Client: The target is a C_GCAxxG_C_C family protein from Desulfuromonadales.

Target sequence: MPTKKALSAYRSGKQNCAQSLYSGFQELLQLPGEIIESARKLGGGKAEEGRCGALHAALDLSQREETKEQLRSSFERRAGSQQCREIRNRKLLNCTECVELAAQVLSRNEHSHDEEE

Starting minibinder: SLLMRLKTAMRQYRRVKRRMRSGRPSRKQRQEALRLRIYIRFLKRELLEEMEKRTGKKYKKLKKAIQEGPEEEEDAINRMTYRLVKRFYENQ

The two are predicted to dock like this:
């Protein structure tokens, strides 16, 4: 559900990949809208150290160190880098696929113990 | 104000964490703690970025610690950040 919401937000063309990640989890985590709006400034590799905006947002939303490590390693393995410029240069995943990857890892790892309603 | 919201959120977070230590945390308690952590991190980032804009000074190491620091250092980072930001805004 969060992954589908994140993809829908990104595909709308109105949100960058960081905003889309926060939007995907907004209902589940009761995120204030100002977090999503502020994430506009994270697009285009403007996150710290040029990090992919979707990865940045997912790291921010993760609680467990294991989840953070899975996010980083998944991006290294599947996107070829954690940095937006490198990901775009390598073309292993496009931006939509990065949003999907980040949301899936976050959902899978952070919900494994909390599958109740 | 962002500073007052940070103070309030930090107080709420400490209160939630205390309740969670007294028994096995419920899902609702864990979700509330997570929401507060995310919100506190957001407020710290916003306040630090405003300080950077006004002063020209950069807080790269602190911002990285806020984003990526281990959970056991979280309270220390929260207190340090709050004290830093409070001093700045009280001296305006």
């Amino acid at each position: 559900m969060p992954t589908k919401k994140a993809l829908s937000a990104y595909r709308s063309g109105k949100q960058n990949c960081a905003q889309s990640l926060y939007s995907g989890f907004q209902e589940l985590l009761q995120l204030p809208g100002e977090i999503i709006e502020s994430a506009r400034k994270l697009g285009g590799g403007k996150a710290e150290e040029g990090r992919c905006g979707a990865l940045h947002a997912a790291l921010d939303l993760s609680q467990r160190e294991e989840t953070k490590e899975q996010l980083r390693s998944s991006f290294e393995r599947r996107a070829g880098s954690q940095q937006c410029r490198e990901i775009r240069n390598r073309k292993l995943l496009n931006c939509t696929e990065c949003v999907e990857l980040a949301a899936q890892v976050l959902s899978r790892n952070e919900h494994s113990h909390d599958e109740e309603e | 104000s962002l500073l007052m919201r940070l103070k309030t959120a930090m107080r709420q977070y400490r209160r939630v964490k205390r309740r969670m230590r007294s028994g096995r945390p419920s899902r609702k308690q864990r979700q509330e703690a997570l929401r507060l952590r995310i919100y506190i991190r957001f407020l710290k980032r916003e306040l630090l970025e405003e300080m950077e804009k006004r002063t020209g000074k950069k807080y790269k190491k602190l911002k990285k610690a806020i984003q990526e620091g281990p959970e056991e250092e979280e309270d220390a980072i929260n207190r340090m950040t709050y004290r830093l930001v409070k001093r700045f805004y009280e001296n305006q």

Consultant: All structures and binding changes discussed here are computational predictions, not observations.

Client: The first candidate has lysine in place of the binder's Arg27. What happens?

Consultant: Predicted affinity is essentially unchanged. On the binder's second helix, arginine grazes target Glu116, while lysine rests against Asp114. Both offer a positive charge to this acidic tail. The starting design remains the parent.

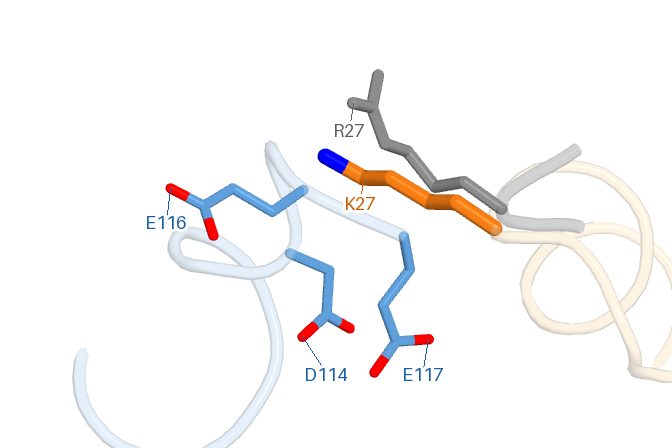
Lysine (orange) in place of Arg27 (gray), with target Asp114, Glu116 and Glu117 (blue). Dashes in these pictures mark polar contacts in a single prediction; some don't hold up in repeat predictions, and the text doesn't count them.

Client: And phenylalanine in place of Arg30?

Consultant: The predicted effect is neutral. Neither side chain on this turn of the second helix makes lasting contact with the target, and the parent stays.

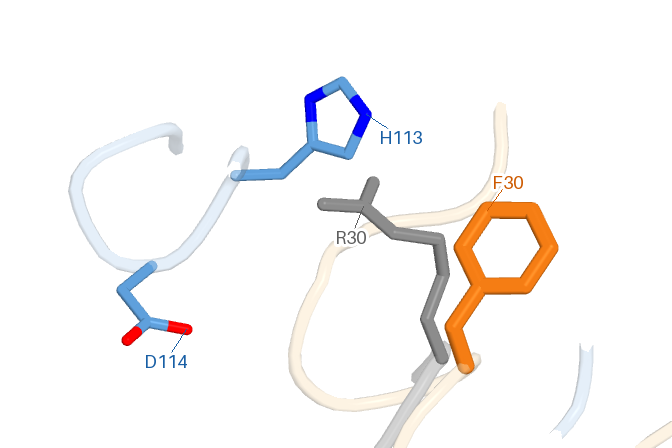
Phenylalanine in place of Arg30, with target His113 and Asp114.

Client: What about lysine in place of Arg27 with alanine in place of Lys64?

Consultant: It is predicted to bind about as well, and neither mutation is kept. Residue 27 still brushes target Glu116. Alanine, on the third helix, gives up a salt bridge to target Glu49, which therefore seems dispensable.

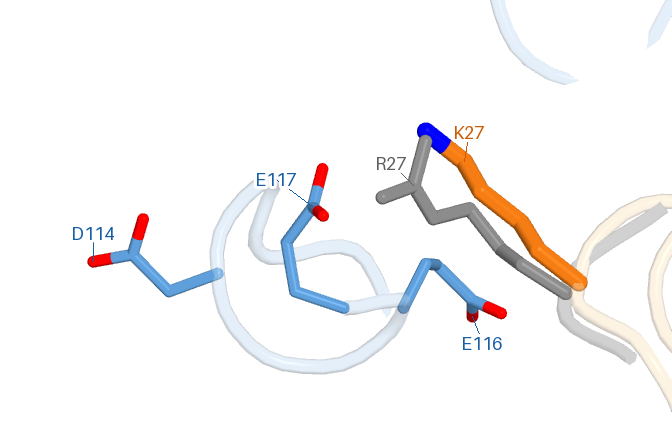
Lysine in place of Arg27, with target Asp114, Glu116 and Glu117.

Client: Arginine in place of Gln31?

Consultant: This candidate is expected to be a stronger binder and becomes the parent. Glutamine only skims target Leu28, whereas arginine lies against both Leu28 and Leu29. Its longer hydrocarbon stem probably covers those leucines better.

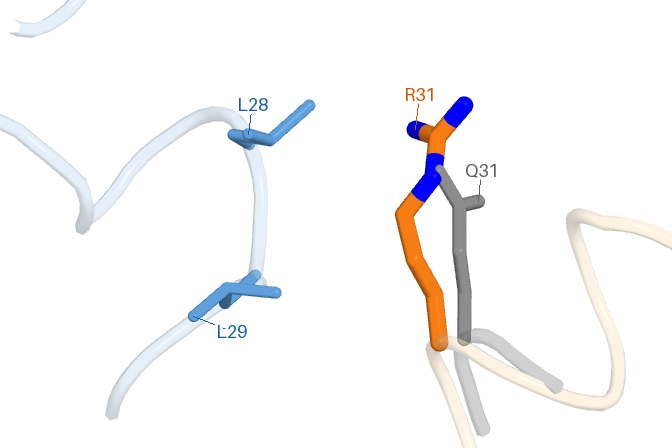
Arginine in place of Gln31, with target Leu28 and Leu29.

Client: How does glycine in place of Glu46 fare?

Consultant: Predicted affinity decreases, so Glu46 stays. From the second helix, it hydrogen-bonds to target Ser38 and forms a salt bridge with Lys41. Glycine does neither and may also loosen the helix.

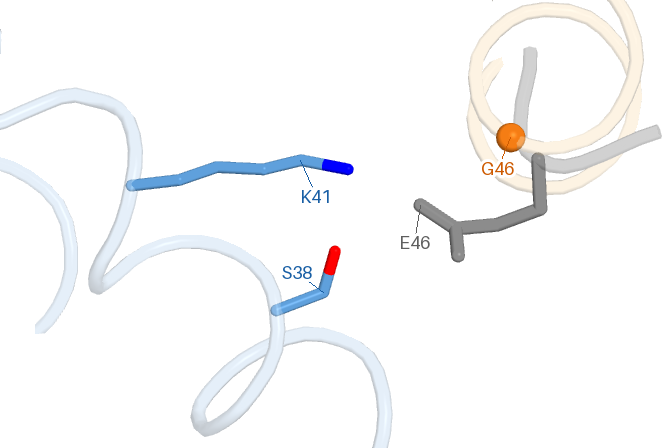
Glycine in place of Glu46, with target Ser38 and Lys41.

Client: Methionine in place of Gln67?

Consultant: Predicted binding is about the same, leaving the parent as it is. This third-helix glutamine touches target His56 and hydrogen-bonds to Asp60. Methionine simply leans on Asp60, so that hydrogen bond appears unnecessary.

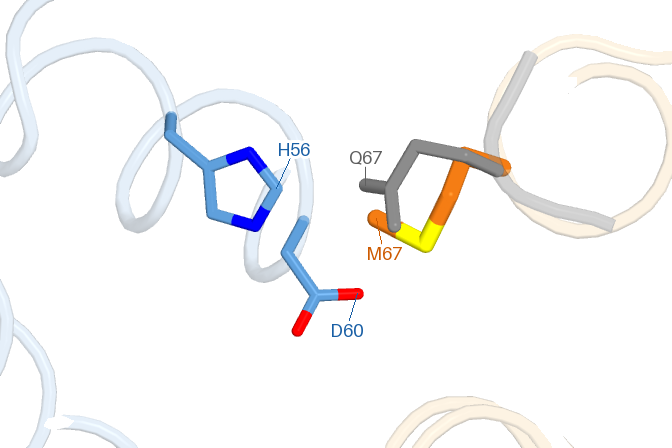
Methionine in place of Gln67, with target His56 and Asp60.

Client: Now phenylalanine in place of Leu34 and tryptophan in place of Glu46?

Consultant: The pair is predicted to bind far worse and is dropped. Leu34 sits against target Leu29 and Gln63; phenylalanine also reaches Leu61, Ser62 and His111, and the binder shifts. Tryptophan trades the bonds to target Ser38 and Lys41 for contact with Glu34. Losing Glu46 probably hurts again, though the added bulk may contribute.

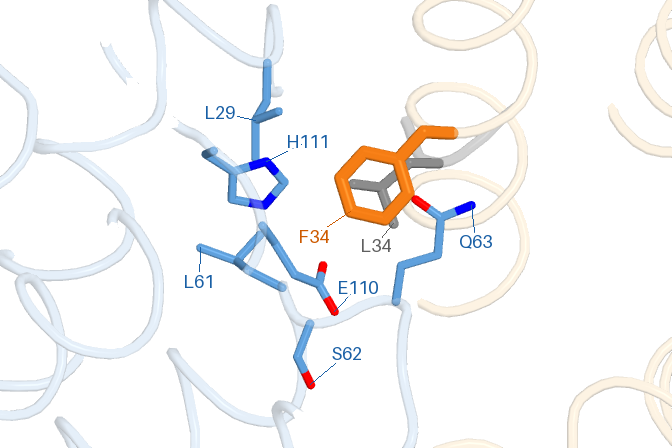
Phenylalanine in place of Leu34, with target Leu29, Leu61, Ser62, Gln63, Glu110 and His111.

Client: Tryptophan in place of Arg31, plus glutamine in place of Arg35?

Consultant: The predicted effect is negative, so both arginines stay. Tryptophan still covers target Leu28 and Leu29. Glutamine keeps Arg35's contact with Leu29 and hydrogen-bonds to its backbone, but loses Gln30. Removing positive charge near the target's acidic tail could matter, but neither mutation is isolated.

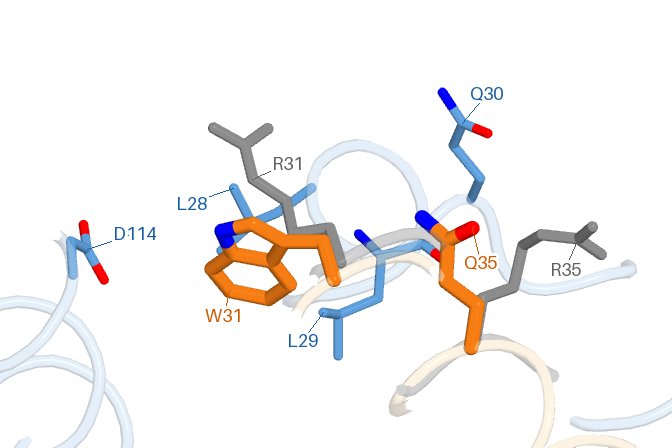
Tryptophan in place of Arg31 and glutamine in place of Arg35, with target Leu28, Leu29, Gln30 and Asp114.

Client: What of tyrosine in place of Phe42 with methionine in place of Gln67?

Consultant: Predicted binding is stronger, and both mutations enter the parent. Tyrosine meets the same target residues as phenylalanine: Glu34, Ile35 and Ser38. Methionine lies against target His56 and Asp60. Nearby, binder Leu34 gains contact with target Leu61, and binder Ile38 with Asp60, while binder Arg5 loses its salt bridge to target Glu34. Methionine alone was neutral, which points to tyrosine or the combination; the hydroxyl may suit this partly polar patch.

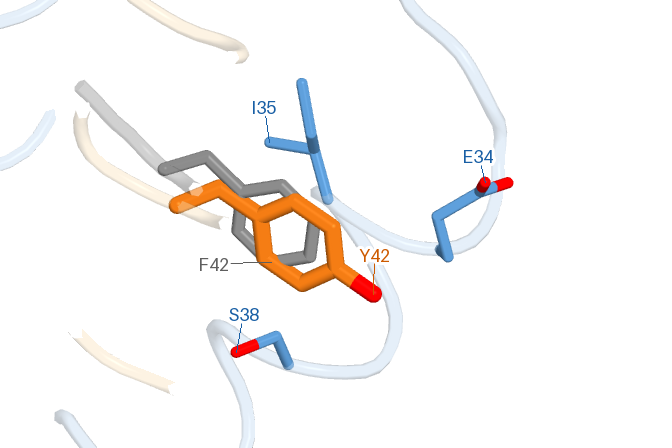
Tyrosine in place of Phe42, with target Glu34, Ile35 and Ser38.

Client: Lysine in place of Arg31 and aspartate in place of Arg35?

Consultant: This is expected to be a much weaker binder, so the parent stands. The arginines contact target Leu28, Leu29 and Gln30, but the candidate has no reliable placement, so its contacts cannot explain the result. An added negative charge may be unwelcome against this acidic target.

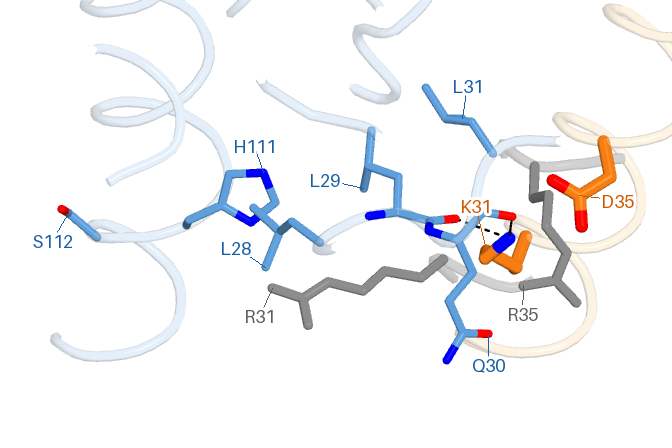
Lysine in place of Arg31 and aspartate in place of Arg35, with target Leu28, Leu29, Gln30, Leu31, His111 and Ser112.

Client: Lysine in place of Tyr42, with asparagine in place of Lys63?

Consultant: Predicted affinity decreases sharply, and neither is kept. Lys42 retains only target Glu34, abandoning Ile35 and Ser38, while Asn63 loses a faint contact with target Glu48. The binder shifts, pulling its Leu34 and Ile38 off target Leu29 and Leu31. The missing ring is the likelier cause, though it is not tested alone.

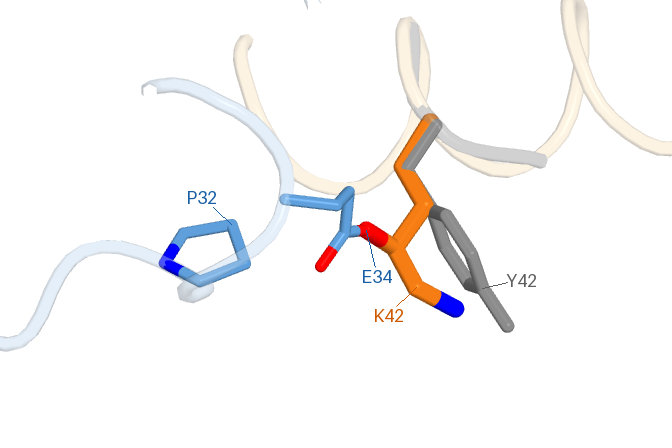
Lysine in place of Tyr42, with target Pro32 and Glu34 and the old binder overlaid on the new pose.

Client: Lysine in place of both Arg27 and Glu46?

Consultant: Predicted binding is weaker, so the parent is retained. Residue 27 still just brushes the target's tail, while Lys46 loses the bonds to target Ser38 and Lys41. Lys27 was neutral earlier, so the missing glutamate is probably responsible.

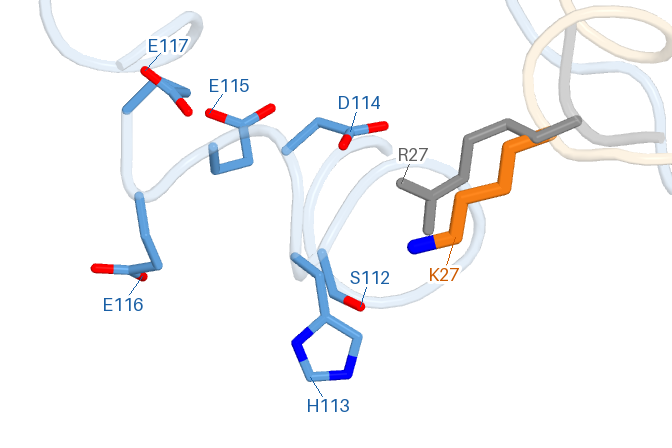
Lysine in place of Arg27, with the target's tail from Ser112 to Glu117.

Client: Isoleucine in place of Arg37 and alanine in place of Gly69?

Consultant: The candidate is predicted to bind better and becomes the parent. Arg37 hydrogen-bonds to the backbone of target Ser62 but sits near the positive Lys68. Isoleucine has no lasting target contact, nor does loop residue 69 before or after. Relieved repulsion or a stiffer loop could explain the gain; the two cannot be separated.

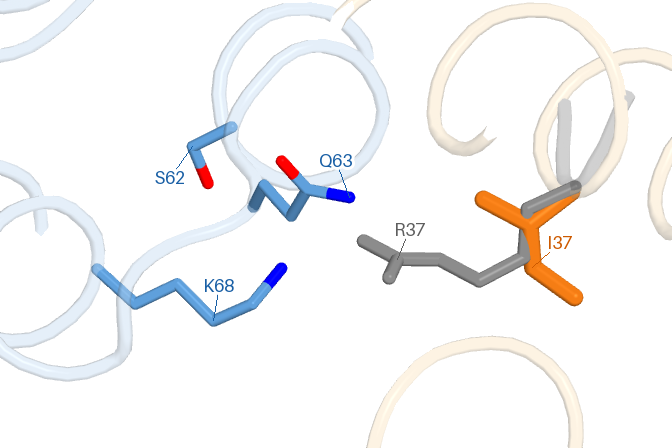
Isoleucine in place of Arg37, with target Ser62, Gln63 and Lys68.

Client: Lysine in place of Arg27 with valine in place of Ile38?

Consultant: Predicted affinity holds roughly level, and the parent stays. Lysine gives up the salt bridges Arg27 now makes with target Glu115 and Glu116. The smaller valine keeps target Ile35, Asp60 and Leu61 but loses Leu31, and binder Arg35 loses its hydrogen bonds. These contacts don't explain why the result is level.

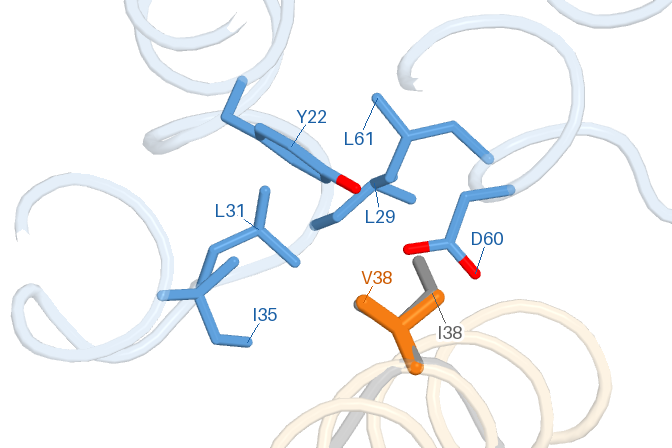
Valine in place of Ile38, with target Tyr22, Leu29, Leu31, Ile35, Asp60 and Leu61.

Client: Tyrosine in place of Arg35 and arginine in place of Glu49?

Consultant: The predicted effect is strongly negative, and both are discarded. Tyrosine rests on target Gln30 and Pro32 without arginine's hydrogen bonds to Gln30 and the Leu29 backbone. Arg49 turns a salt bridge with target Lys41 into a meeting of like charges. Either could be costly.

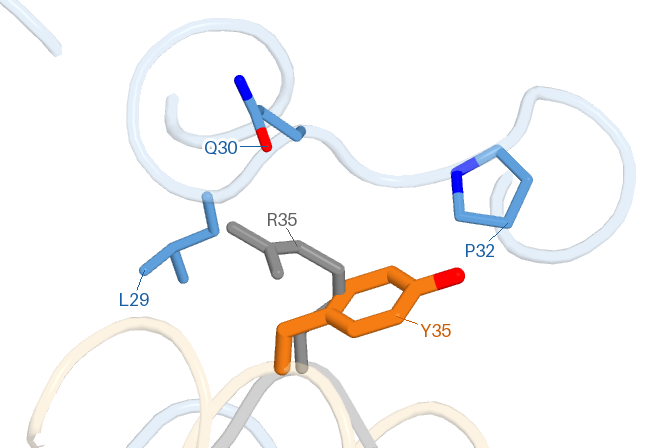
Tyrosine in place of Arg35, with target Leu29, Gln30 and Pro32.

Client: Phenylalanine in place of Ile38 and glutamine in place of Met67?

Consultant: It is predicted to bind worse, so neither is adopted. Phenylalanine keeps target Leu31 and Leu61 and gains Leu29, but loses Ile35 and Asp60. Glutamine adds hydrogen bonds to target His56, yet the binder shifts, and its Arg31 and Leu34 leave target Leu29. Glutamine and methionine were interchangeable earlier, suggesting the ring is too bulky.

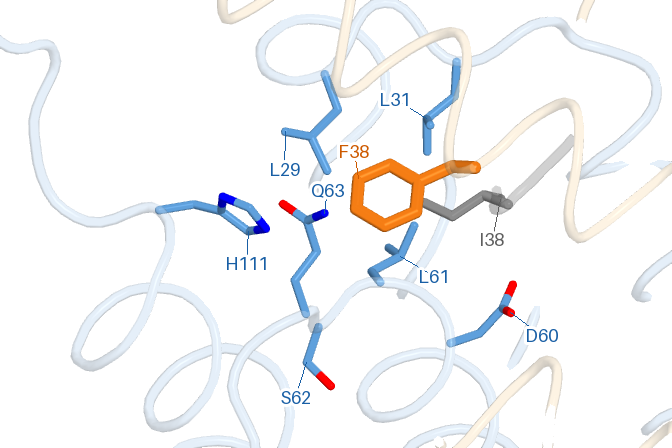
Phenylalanine in place of Ile38, with target Leu29, Leu31, Asp60, Leu61, Ser62, Gln63 and His111.

Client: Which design is best overall?

Consultant: The one carrying Arg31, Ile37, Tyr42, Met67 and Ala69. Its predicted binding is much stronger than the starting design's, with a confidently modelled interface.

Final sequence: SLLMRLKTAMRQYRRVKRRMRSGRPSRKQRREALRLIIYIRYLKRELLEEMEKRTGKKYKKLKKAIMEAPEEEEDAINRMTYRLVKRFYENQ

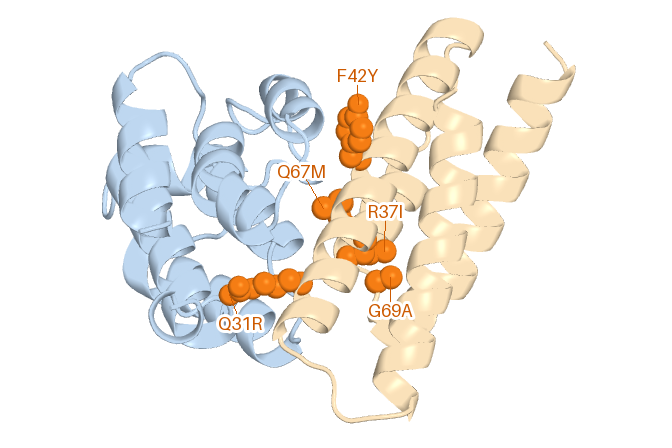
The final complex, with the target pale blue, the binder pale orange and the mutated side chains as orange spheres.

Client: What does this target want from a binder?

Consultant: The predictions favor an interface carried by the second helix. Arg31 covers target Leu28 and Leu29, while Leu34 and a compact branched residue at 38 meet the hydrophobic patch around target Leu61. Position 42 wants an aromatic ring, apparently tyrosine, against target Ile35 and Ser38. Glu46 should face target Ser38 and Lys41.

On evidence from paired mutations only, they also favor keeping Arg35 and Glu49, and avoiding large rings at 34 or 38 and positive charge near target Lys41 or Lys68. Binder positions 27, 30, 64 and 67 appear more forgiving.